# Which mutations help a nanobody hold this Planococcaceae protein? A step-by-step walkthrough

The target is a cytosolic protein from Planococcaceae, possibly just one domain of it. The binder is a 124-residue nanobody.

Target sequence: MKLINWSYAKRYNIKATFDEFPHVVVLFRQIGGYYFIYSMKGLTPEHVPGRREYVQMEYLLNKELGQLDAYLRRKSR

Starting nanobody: QVQLVESGGGLVQAGGSLTLSCVASGRTSSILAMGWFRQAPGKEREFVAAIRLKDGSTNYADSVKGRFTISRDDAKNTVYLQMNSLKPEETAVYYCAALVPFRYGFGPLLSWYWGQGTQVTVSS

This is the structural model for those sequences.
């Protein structure tokens, strides 16, 4: 899975897209200096992520934004 | 909690027809869509067809359009997959699936919940 694009949205939210889920826009919310999936738009039956893919999406975005260490410390708890 | 039970699999000759059934039980009120996926030996699971339970709208994989039809019986919490003009390459385990909410992050998000599968074998 690759992070294709991301951009800031209102109130420090982020929109991101991933290569394995075309047409799906993943919405992230910042809490505690790192980002969590908040919502998704453009889901189709053939392109619905499972738990593993959601975890990977969070990993990729937090890595891209330099928040990976903080994010991983939170996940390991 | 949702449970899915597939039936109707078996052996059929190429060009033949087969109807799969899937009965949903448990907390079925949370299901937003039902559908079918298939997995051939050595391949990844692929989407076949889905139906939204709210409005009955359908989606099909391009490879099955015009030959497969998904339908439902709301009174029985059952979906059907009518498969016509079957090809040997459609030999696979067919999985019923239910699209349900699950909690992740600030959820709810959506994910497919899977049945155990039923074998379909298309002989040449």
């Amino acid at each position: 899975m690759k992070l294709i694009n991301w951009s800031y949205a209102k109130r420090y939210n982020i929109k991101a897209t991933f290569d394995e889920f075309p047409h799906v826009v993943v919405l992230f919310r910042q809490i505690g200096g790192y980002y969590f999936i908040y919502s998704m738009k453009g889901l189709t039956p053939e392109h619905v992520p499972g738990r593993r893919e959601y975890v990977q999406m969070e990993y990729l975005l937090n890595k891209e934004l330099g928040q990976l260490d903080a994010y991983l410390r939170r996940k390991s708890r | 909690q949702v449970q899915l039970v597939e039936s109707g699999g078996g052996l059929v000759q190429a060009g033949g027809s087969l109807t799969l059934s899937c009965v949903a039980s448990g907390r079925t009120s949370s299901i937003l869509a039902m559908g079918w996926f298939r997995q051939a030996p050595g391949k990844e699971r692929e989407f076949v067809a889905a139906i939204r339970l709210k409005d009955g709208s359908t989606n099909y994989a391009d490879s099955v359009k015009g030959r497969f039809t998904i339908s439902r019986d709301d009174a029985k919490n059952t979906v059907y997959l009518q498969m016509n003009s079957l090809k040997p390459e459609e030999t696979a385990v067919y999985y019923c699936a239910a699209l349900v909410p699950f909690r992740y992050g600030f959820g709810p998000l959506l994910s497919w919940y899977w049945g155990q599968g039923t074998q379909v074998t298309v002989s040449s």

Every structure and outcome below is computed, not measured, so read each binding effect as a model's prediction rather than a lab result. Residues are numbered sequentially along each chain, so the nanobody numbers may not match the usual antibody schemes.

First, the site. The target offers a strand surface with I31, F36 and I37, a loop with L43, P45, E46, V48 and P49, and a helix with R51, Y54, V55 and E58. It is largely greasy, with charge at E46, R51, E58 and nearby K75.

Most of the nanobody's modelled contacts come from CDR3. L99 rests against V48, F102 against R51 and Y54, F106 against I31 and F36, and L109 against I37 and Y54. Y104 packs on Y54, V55 and E58, and its side chain hydrogen-bonds to E58, K75 and the backbone of V55. L110 touches L43 and bonds to Y54 through its own backbone. The side chains of S111 and W112 reach the backbones of P49 and P45, and W112 also packs on P45 and V48. Outside CDR3, A50 and N59 in CDR2 and F47 in the framework sit against P45, with F47 also on E46.

Each step mutates the best design so far, which I'll call the parent. Most steps change two residues at once, so the effect usually belongs to the pair.

## Step 1: L99->I and F102->Y

The pair L99->I and F102->Y appears to impair binding to the target, so the starting design remains the parent. Both residues are in CDR3. In the parent, L99 packs on the target's V48, and F102 lies against R51 and Y54. The model can't place either replacement with confidence, so there are no new contacts to compare. One possible reason is that tyrosine brings a polar hydroxyl to a spot that phenylalanine filled without one. Isoleucine is as greasy as leucine but branched differently, and its share of the loss is unclear.

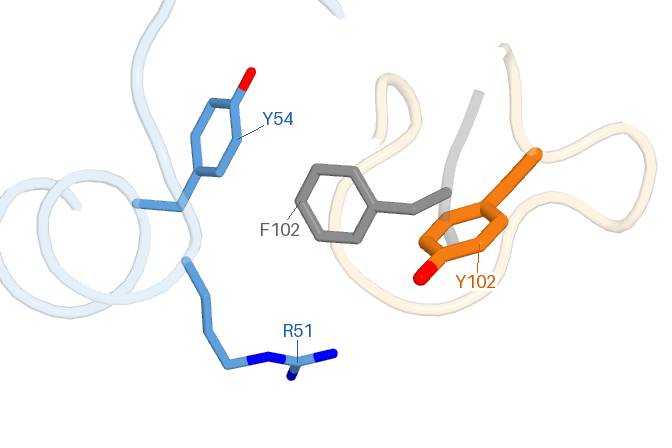
Close-up of F102->Y laid onto the earlier design's pose, with the old side chain in gray, the new one in orange and target residues R51 and Y54 in blue. The close-ups each come from a single predicted structure, whose polar contacts are dashed; the text goes by what most predictions agree on, which may be fewer bonds.

## Step 2: L99->Y and F102->M

Owing to L99->Y and F102->M, the complex is predicted to weaken, and the parent stays as it was. These are the same two CDR3 positions, facing V48 on one side and R51 with Y54 on the other. Again, neither new side chain gets a reliable placement. Tyrosine is much bulkier than leucine, and methionine gives up the aromatic ring that F102 held against Y54, so either change could plausibly hurt. The pair can't tell us which one matters more.

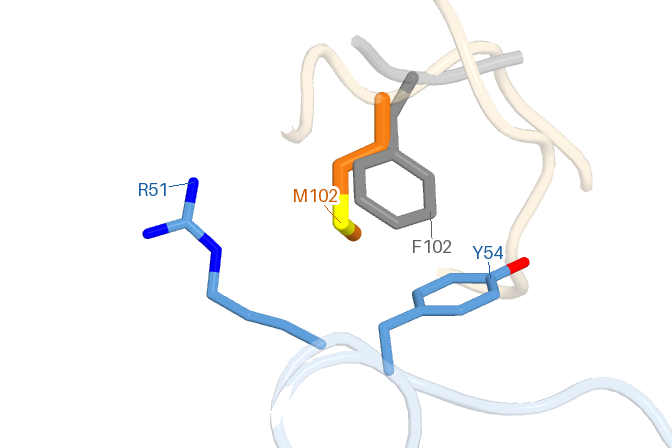
Close-up of F102->M beside target residues R51 and Y54.

## Step 3: G105->N and S111->Q

G105->N with S111->Q, compared with the parent, is predicted to preserve affinity for the target. With no gain to carry forward, the parent is unchanged. G105, in CDR3, has no steady contact with the target, while N105 hydrogen-bonds to E58. Further along the loop, S111 loses its bond to the backbone of P49, and Q111 only grazes V48 and R51. Y104 also lets go of K75. A plausible reading is that the polar contact gained at E58 roughly offsets those lost.

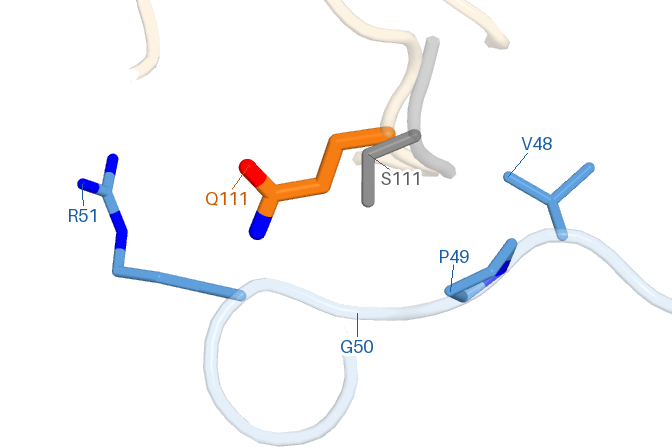
Close-up of S111->Q near target residues V48, P49, G50 and R51.

## Step 4: Y104->T and G105->H

The pair Y104->T and G105->H appears to improve binding to the target, and this design becomes the new parent. On paper, Y104 is a lot to give up: it packs on Y54, V55 and E58 and makes several hydrogen bonds. T104 makes only light contact with I37. Next to it, H105 now packs on I31 and F36, where glycine had no side chain to offer.

There are changes elsewhere too. S111 gains packing on R51 and a bond to its backbone, and W112 forms a backbone-to-backbone bond with P49, while A50 leaves P45 and L110 leaves L43. The histidine ring's new contact with the strand may be what pays for the lost tyrosine, though the two mutations were never separated.

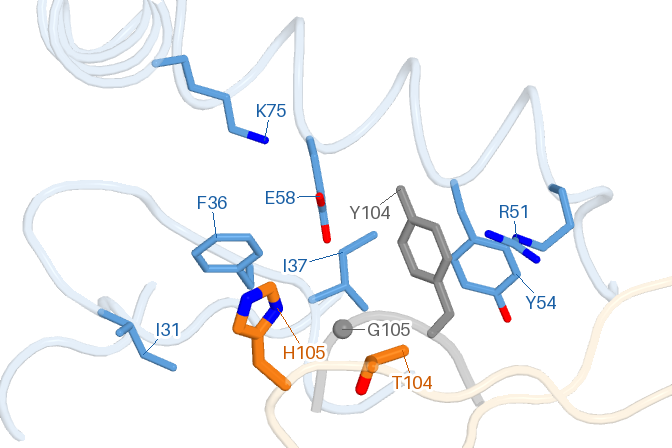
Close-up of Y104->T and G105->H among target residues I31, F36, I37, R51, Y54, E58 and K75.

## Step 5: A50->I and W112->Y

Owing to A50->I and W112->Y, the complex is expected to strengthen, and the pair is carried forward into the parent. A50, in CDR2, had lost its steady contact in the previous step, and I50 now packs on P45. In CDR3, Y112 does much of what W112 did, with a side-chain bond to the backbone of P45 and packing on V48, although the backbone bond to P49 is no longer seen.

Some contacts go: H105 leaves I31, and S111 leaves R51. The likeliest help is the larger, greasy isoleucine covering P45, but that is an inference from a double change.

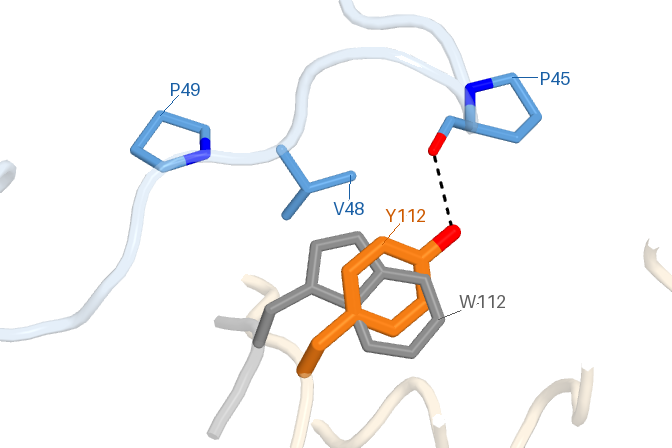
Close-up of W112->Y near target residues P45, V48 and P49.

## Step 6: L109->D and L110->Y

L109->D with L110->Y, compared with the parent, is predicted to reduce affinity for the target by a large margin, so neither is kept. In the parent, L109 packs on I37 and Y54 from CDR3, and L110 bonds to Y54 through its backbone. Neither replacement can be placed reliably. Putting a negative charge where leucine met the greasy side chain of I37 is a probable cause, with the bulk of Y110 as a possible second one.

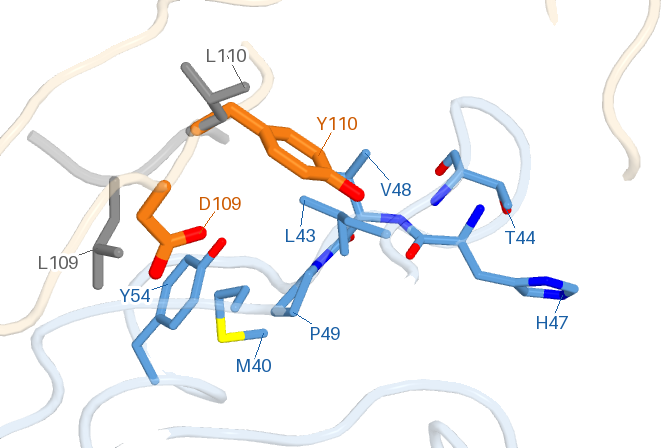
Close-up of L110->Y and L109->D laid onto the earlier design's pose, with target residues M40, L43, T44, H47, V48, P49 and Y54.

## Step 7: F102->W and S111->F

The pair F102->W and S111->F appears to impair binding to the target severely, and the parent stands. W102 still packs on R51 and Y54, just as F102 did. At 111, the serine's bond to the backbone of P49 disappears, and F111 makes only slight contact with V48 and R51. N59 in CDR2 picks up a hydrogen bond to E46. Phenylalanine can't replace the serine's side-chain hydrogen bond, which may be part of the problem, but the contacts don't account for so large a drop.

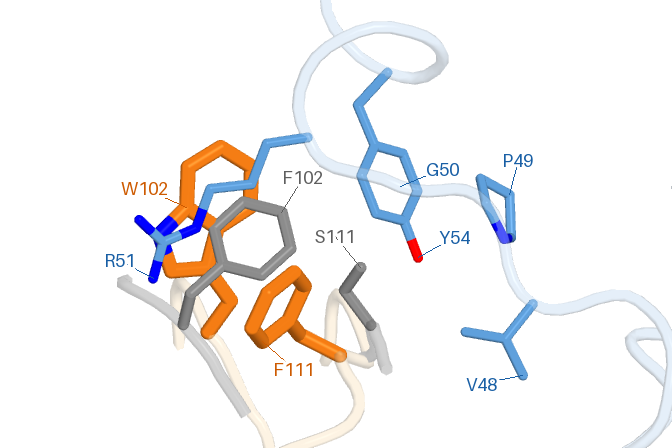
Close-up of S111->F and F102->W near target residues V48, P49, G50, R51 and Y54.

## Step 8: L99->M and L110->I

Owing to L99->M and L110->I, the complex is predicted to weaken greatly, and the parent is kept. M99 loses the firm packing on V48 and only brushes P45 and V48. I110 looks better on paper, since it packs on L43 and V48 and keeps the backbone bond to Y54. S111 also gains contact with R51. The loosened contact at V48 may contribute, yet the contact list as a whole doesn't explain the size of the loss.

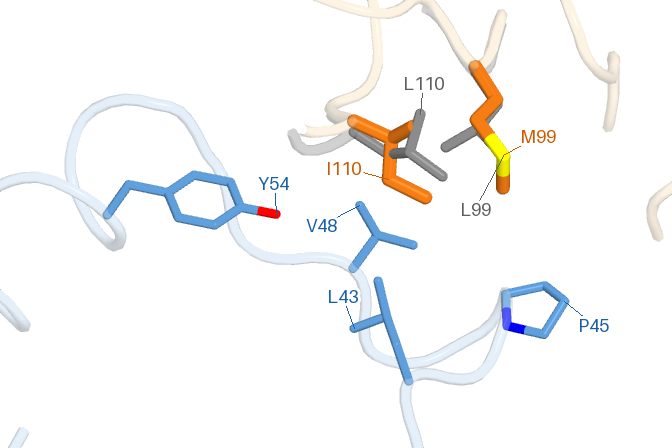
Close-up of L110->I and L99->M near target residues L43, P45, V48 and Y54.

## Step 9: T104->N and S111->E

T104->N with S111->E, compared with the parent, is predicted to enhance affinity for the target, and both mutations enter the parent. N104 has only a faint contact with E58, much as T104 had with I37. The clearer change is at 111. The serine's bond to the backbone of P49 is replaced by a glutamate that packs on R51 and forms a salt bridge with it. Opposite charges attract, so E111 is the more likely source of the gain, though N104 came with it.

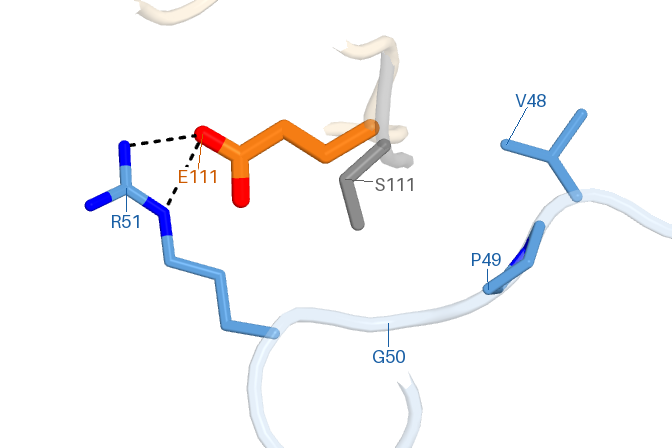
Close-up of S111->E near target residues V48, P49, G50 and R51.

## Step 10: L109->F and E111->D

The pair L109->F and E111->D appears to impair binding to the target by a wide margin, and the parent is unchanged. L109 packs on I37 and Y54, while E111 holds R51 through its salt bridge. The model is unsure where either new side chain goes. Aspartate has the same charge as glutamate but is shorter, so it may not reach R51 as well. Phenylalanine is bulkier than leucine and may not fit the same space. Either could be responsible.

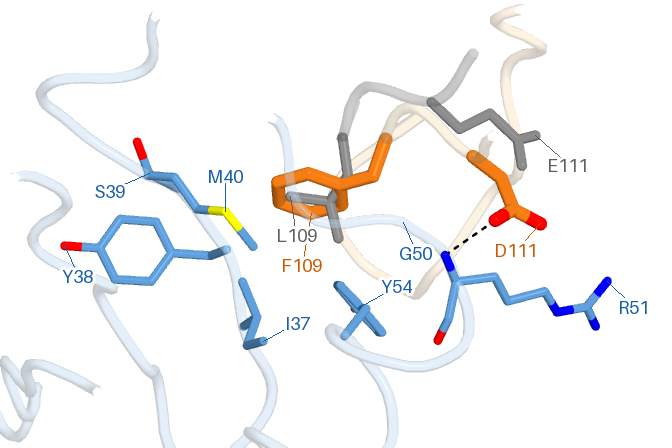
Close-up of L109->F and E111->D among target residues I37, Y38, S39, M40, G50, R51 and Y54.

## Step 11: I50->F and F102->M

Owing to I50->F and F102->M, the complex is modelled as far weaker, so the parent carries on. Both new side chains keep their partners: F50 still packs on P45, and M102 still packs on R51 and Y54. F47 adds contact with P45, and the backbone of R103 bonds to R51.

The visible losses are elsewhere in CDR3, where H105 leaves F36, and F106 leaves R29 and Y38. Losing the aromatic ring at 102 may matter, but the local contacts alone don't show why.

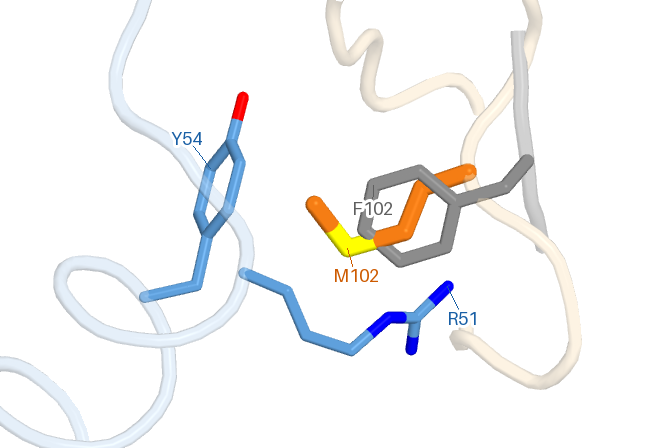
Close-up of F102->M, in the design that also carries I50->F, beside target residues R51 and Y54.

## Step 12: L99->A and Y112->D

L99->A with Y112->D, compared with the parent, is predicted to reduce affinity for the target sharply, and the parent stays. L99 packs on V48. Y112 packs there too, and its side chain bonds to the backbone of P45. Neither replacement has a dependable position. Both mutations shrink the greasy surface facing V48, and aspartate adds a charge as well, which is a reasonable explanation for the loss.

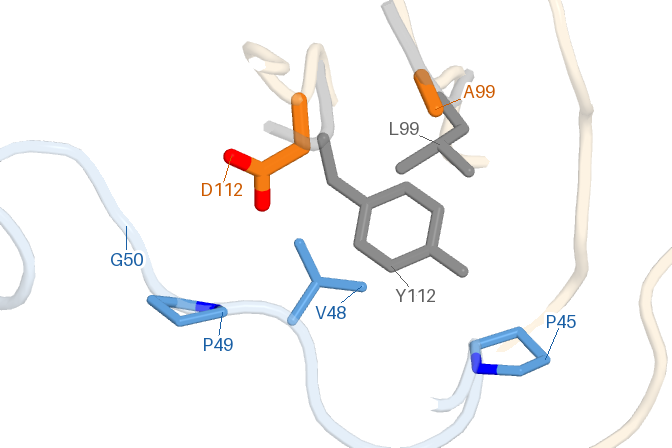
Close-up of Y112->D and L99->A laid onto the earlier design's pose, with target residues P45, V48, P49 and G50.

## Step 13: F102->M and F106->I

The pair F102->M and F106->I appears to impair binding to the target heavily, and it is not carried forward. M102 still packs on R51 and Y54. F106 packs on R29, I31, F36 and Y38 in the parent, but I106 keeps only F36. The whole pose shifts: H105 leaves F36 and E111 leaves R51, while L109 gains S39 and the backbone of R103 bonds to R51. Isoleucine is smaller than phenylalanine and covers less of the strand, which may have helped loosen the arrangement.

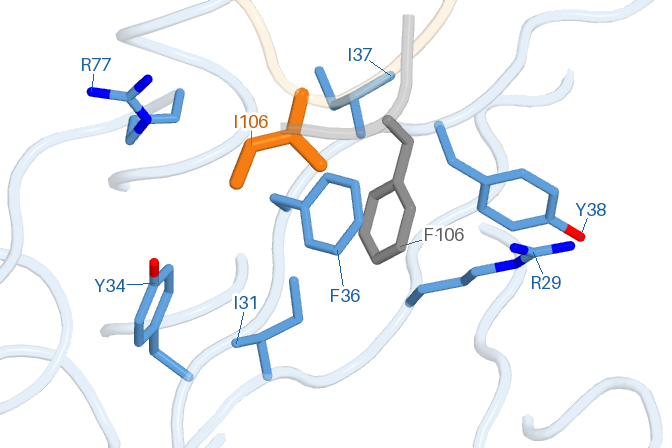
Close-up of F106->I near target residues R29, I31, Y34, F36, I37, Y38 and R77.

## Step 14: L110->E and Y112->F

Owing to L110->E and Y112->F, the complex is expected to weaken greatly, and the parent holds. L110 bonds to Y54 through its backbone, and Y112 bonds to the backbone of P45 while packing on V48. The model commits to no position for E110 or F112. Phenylalanine lacks the hydroxyl and so cannot make tyrosine's side-chain hydrogen bond. Glutamate puts a charge where a greasy residue sat. Both are plausible causes, and this pair can't rank them.

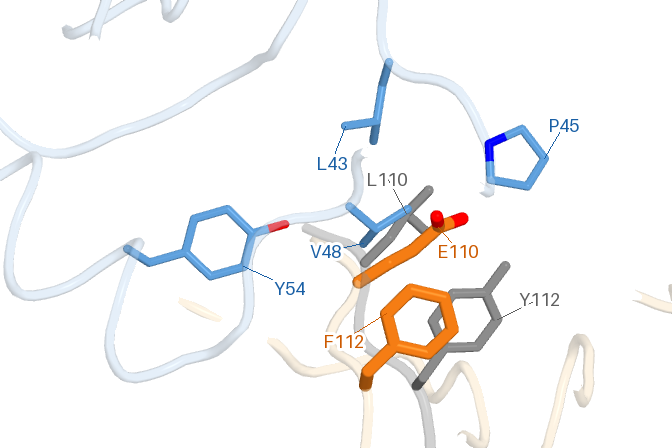
Close-up of L110->E and Y112->F near target residues L43, P45, V48 and Y54.

## Step 15: R52->T and L99->P

R52->T with L99->P, compared with the parent, is predicted to reduce affinity for the target by a large amount, so the parent remains. R52, in CDR2, makes only passing contact with P45, whereas L99 packs properly on V48. Neither new residue can be located with confidence. Since L99 has the firmer contact, its loss is the likelier culprit. Proline is also more rigid than leucine and could disturb the loop.

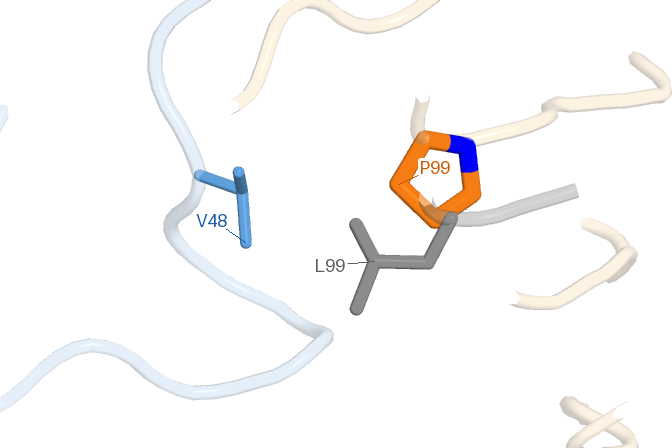
Close-up of L99->P beside target residue V48.

## Step 16: F106->G and G107->A

The pair F106->G and G107->A appears to improve binding to the target by a large margin, and it defines the new parent. It removes a big aromatic side chain from CDR3, along with its contacts to R29, I31, F36 and Y38. G106 touches nothing steadily. In exchange, A107 packs on Y38, and H105 gains both packing and a hydrogen bond with Y34.

Glycine takes up far less room than phenylalanine, which may let its neighbors sit closer to the strand. The two mutations arrive together, so the credit is shared.

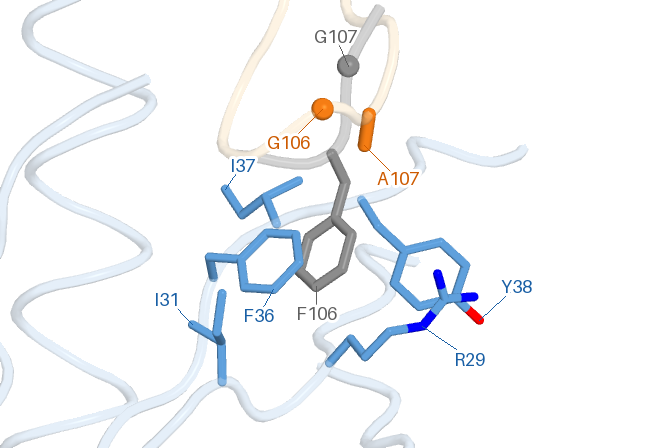
Close-up of F106->G and G107->A among target residues R29, I31, F36, I37 and Y38.

## Step 17: N104->K and L109->Y

Owing to N104->K and L109->Y, the complex is predicted to weaken badly, and the parent is retained. In this parent, N104's side chain hydrogen-bonds to E58 and to the backbone of I37, and L109 packs on I37 and Y54. Neither replacement settles into a trustworthy position. A lysine near E58 might sound attractive on charge alone, but it is longer than asparagine and may not preserve the paired bonds. Tyrosine is also bulkier and more polar than the leucine it replaces.

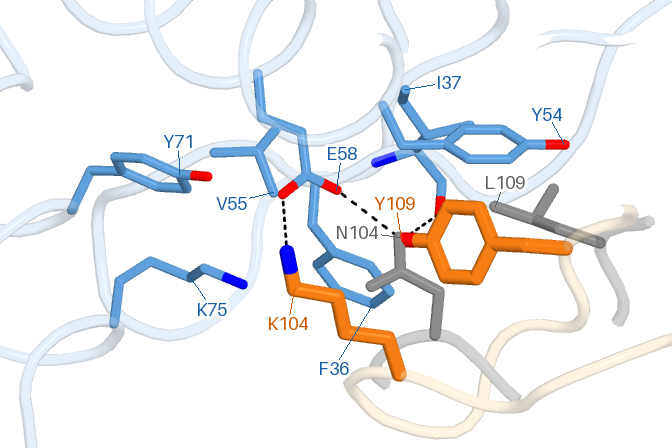
Close-up of L109->Y and N104->K among target residues F36, I37, Y54, V55, E58, Y71 and K75.

## Step 18: A107->S and L109->F

A107->S with L109->F, compared with the parent, is predicted to reduce affinity for the target strongly, and the parent is unchanged. This one is instructive because the new side chains do make contact. S107 stays on Y38, and F109 packs on I37, Y38, S39 and Y54, more than L109 managed. N104 also gains Y54. Meanwhile, H105 loses its packing on Y34, and L110 loses its backbone bond to Y54. The larger ring at 109 may push its neighbors out of place, so extra contact at one residue needn't help the whole.

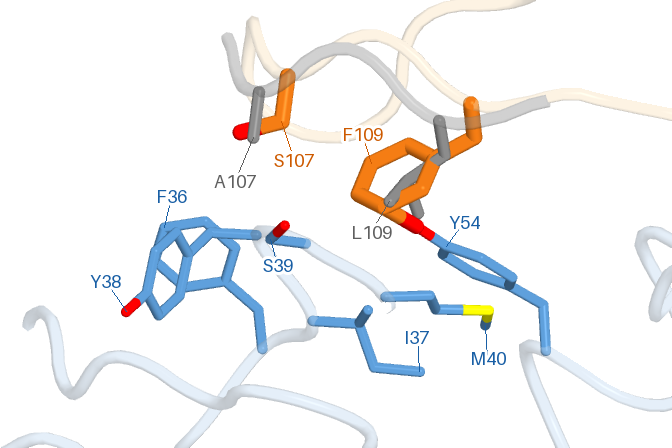
Close-up of L109->F and A107->S among target residues F36, I37, Y38, S39, M40 and Y54.

## Step 19: L99->V and H105->F

The pair L99->V and H105->F appears to impair binding to the target, and the parent keeps its place. V99 still packs on V48 and adds P45. F105 holds on to Y34 and F36 but loses I31, and it can't make histidine's side-chain hydrogen bond to Y34. CDR2 gains several contacts, with I50 and N59 on E46 and R52 on P45, while E111 comes away from R51. The lost polar contacts at Y34 and R51 are a plausible reason for the decline.

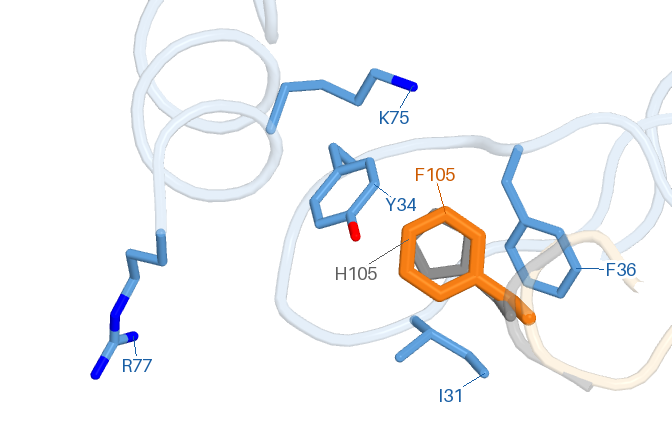
Close-up of H105->F near target residues I31, Y34, F36, K75 and R77.

## The final design

The best design overall is the one from Step 16. It is predicted to bind far better than the starting nanobody, and its modelled interface is confident. It differs from the start by A50->I, Y104->N, G105->H, F106->G, G107->A, S111->E and W112->Y.

Final nanobody: QVQLVESGGGLVQAGGSLTLSCVASGRTSSILAMGWFRQAPGKEREFVAIIRLKDGSTNYADSVKGRFTISRDDAKNTVYLQMNSLKPEETAVYYCAALVPFRNHGAPLLEYYWGQGTQVTVSS

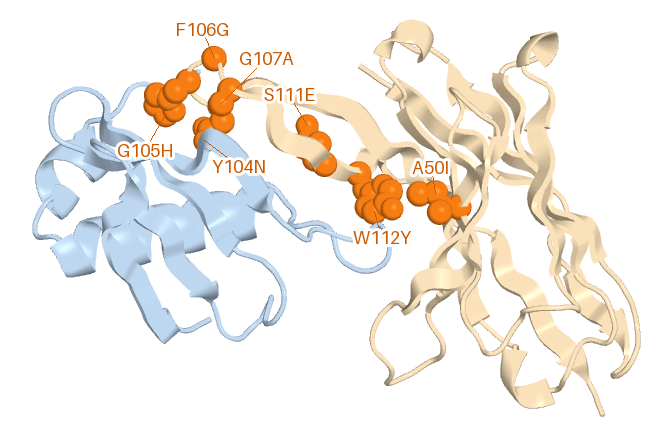
The whole final complex, with the target in pale blue, the nanobody in pale orange and the side chains that differ from the start as orange spheres.

## What this target wants from a binder

The predictions favor a CDR3 with modest greasy side chains at fixed points and a few well-placed polar ones between them. L99 belongs against V48: isoleucine, tyrosine, methionine, alanine, proline and valine all came out worse there, though always alongside another mutation. F102 suits R51 and Y54, and tyrosine, tryptophan and methionine all fared worse in pairs. L109 fits between I37 and Y54, where aspartate, phenylalanine and tyrosine appeared only in much weaker designs. L110 is also best left alone, although its main contact comes from its backbone.

Along the strand, the favored pattern is histidine at 105, able to pack and to hydrogen-bond with Y34, followed by small residues at 106 and 107. Asparagine at 104 fits beside E58 and the backbone of I37.

Near the helix, position 111 favors glutamate, whose charge and length suit R51. Glutamine made little difference, and the pairs with phenylalanine or the shorter aspartate did badly. Position 112 favors an aromatic side chain that can also hydrogen-bond to the backbone of P45, so tyrosine fits where phenylalanine and aspartate did not. In CDR2, isoleucine at 50 covers P45 well, and phenylalanine was no improvement in the one pair that tried it.

What to avoid, then, is charge in the greasy spots at 109 and 110, extra bulk at 109, and judging a mutation by its contact count. Several of the weaker designs kept or even gained contacts. Because nearly every lesson here comes from paired changes, testing these mutations singly would be the natural way to firm them up.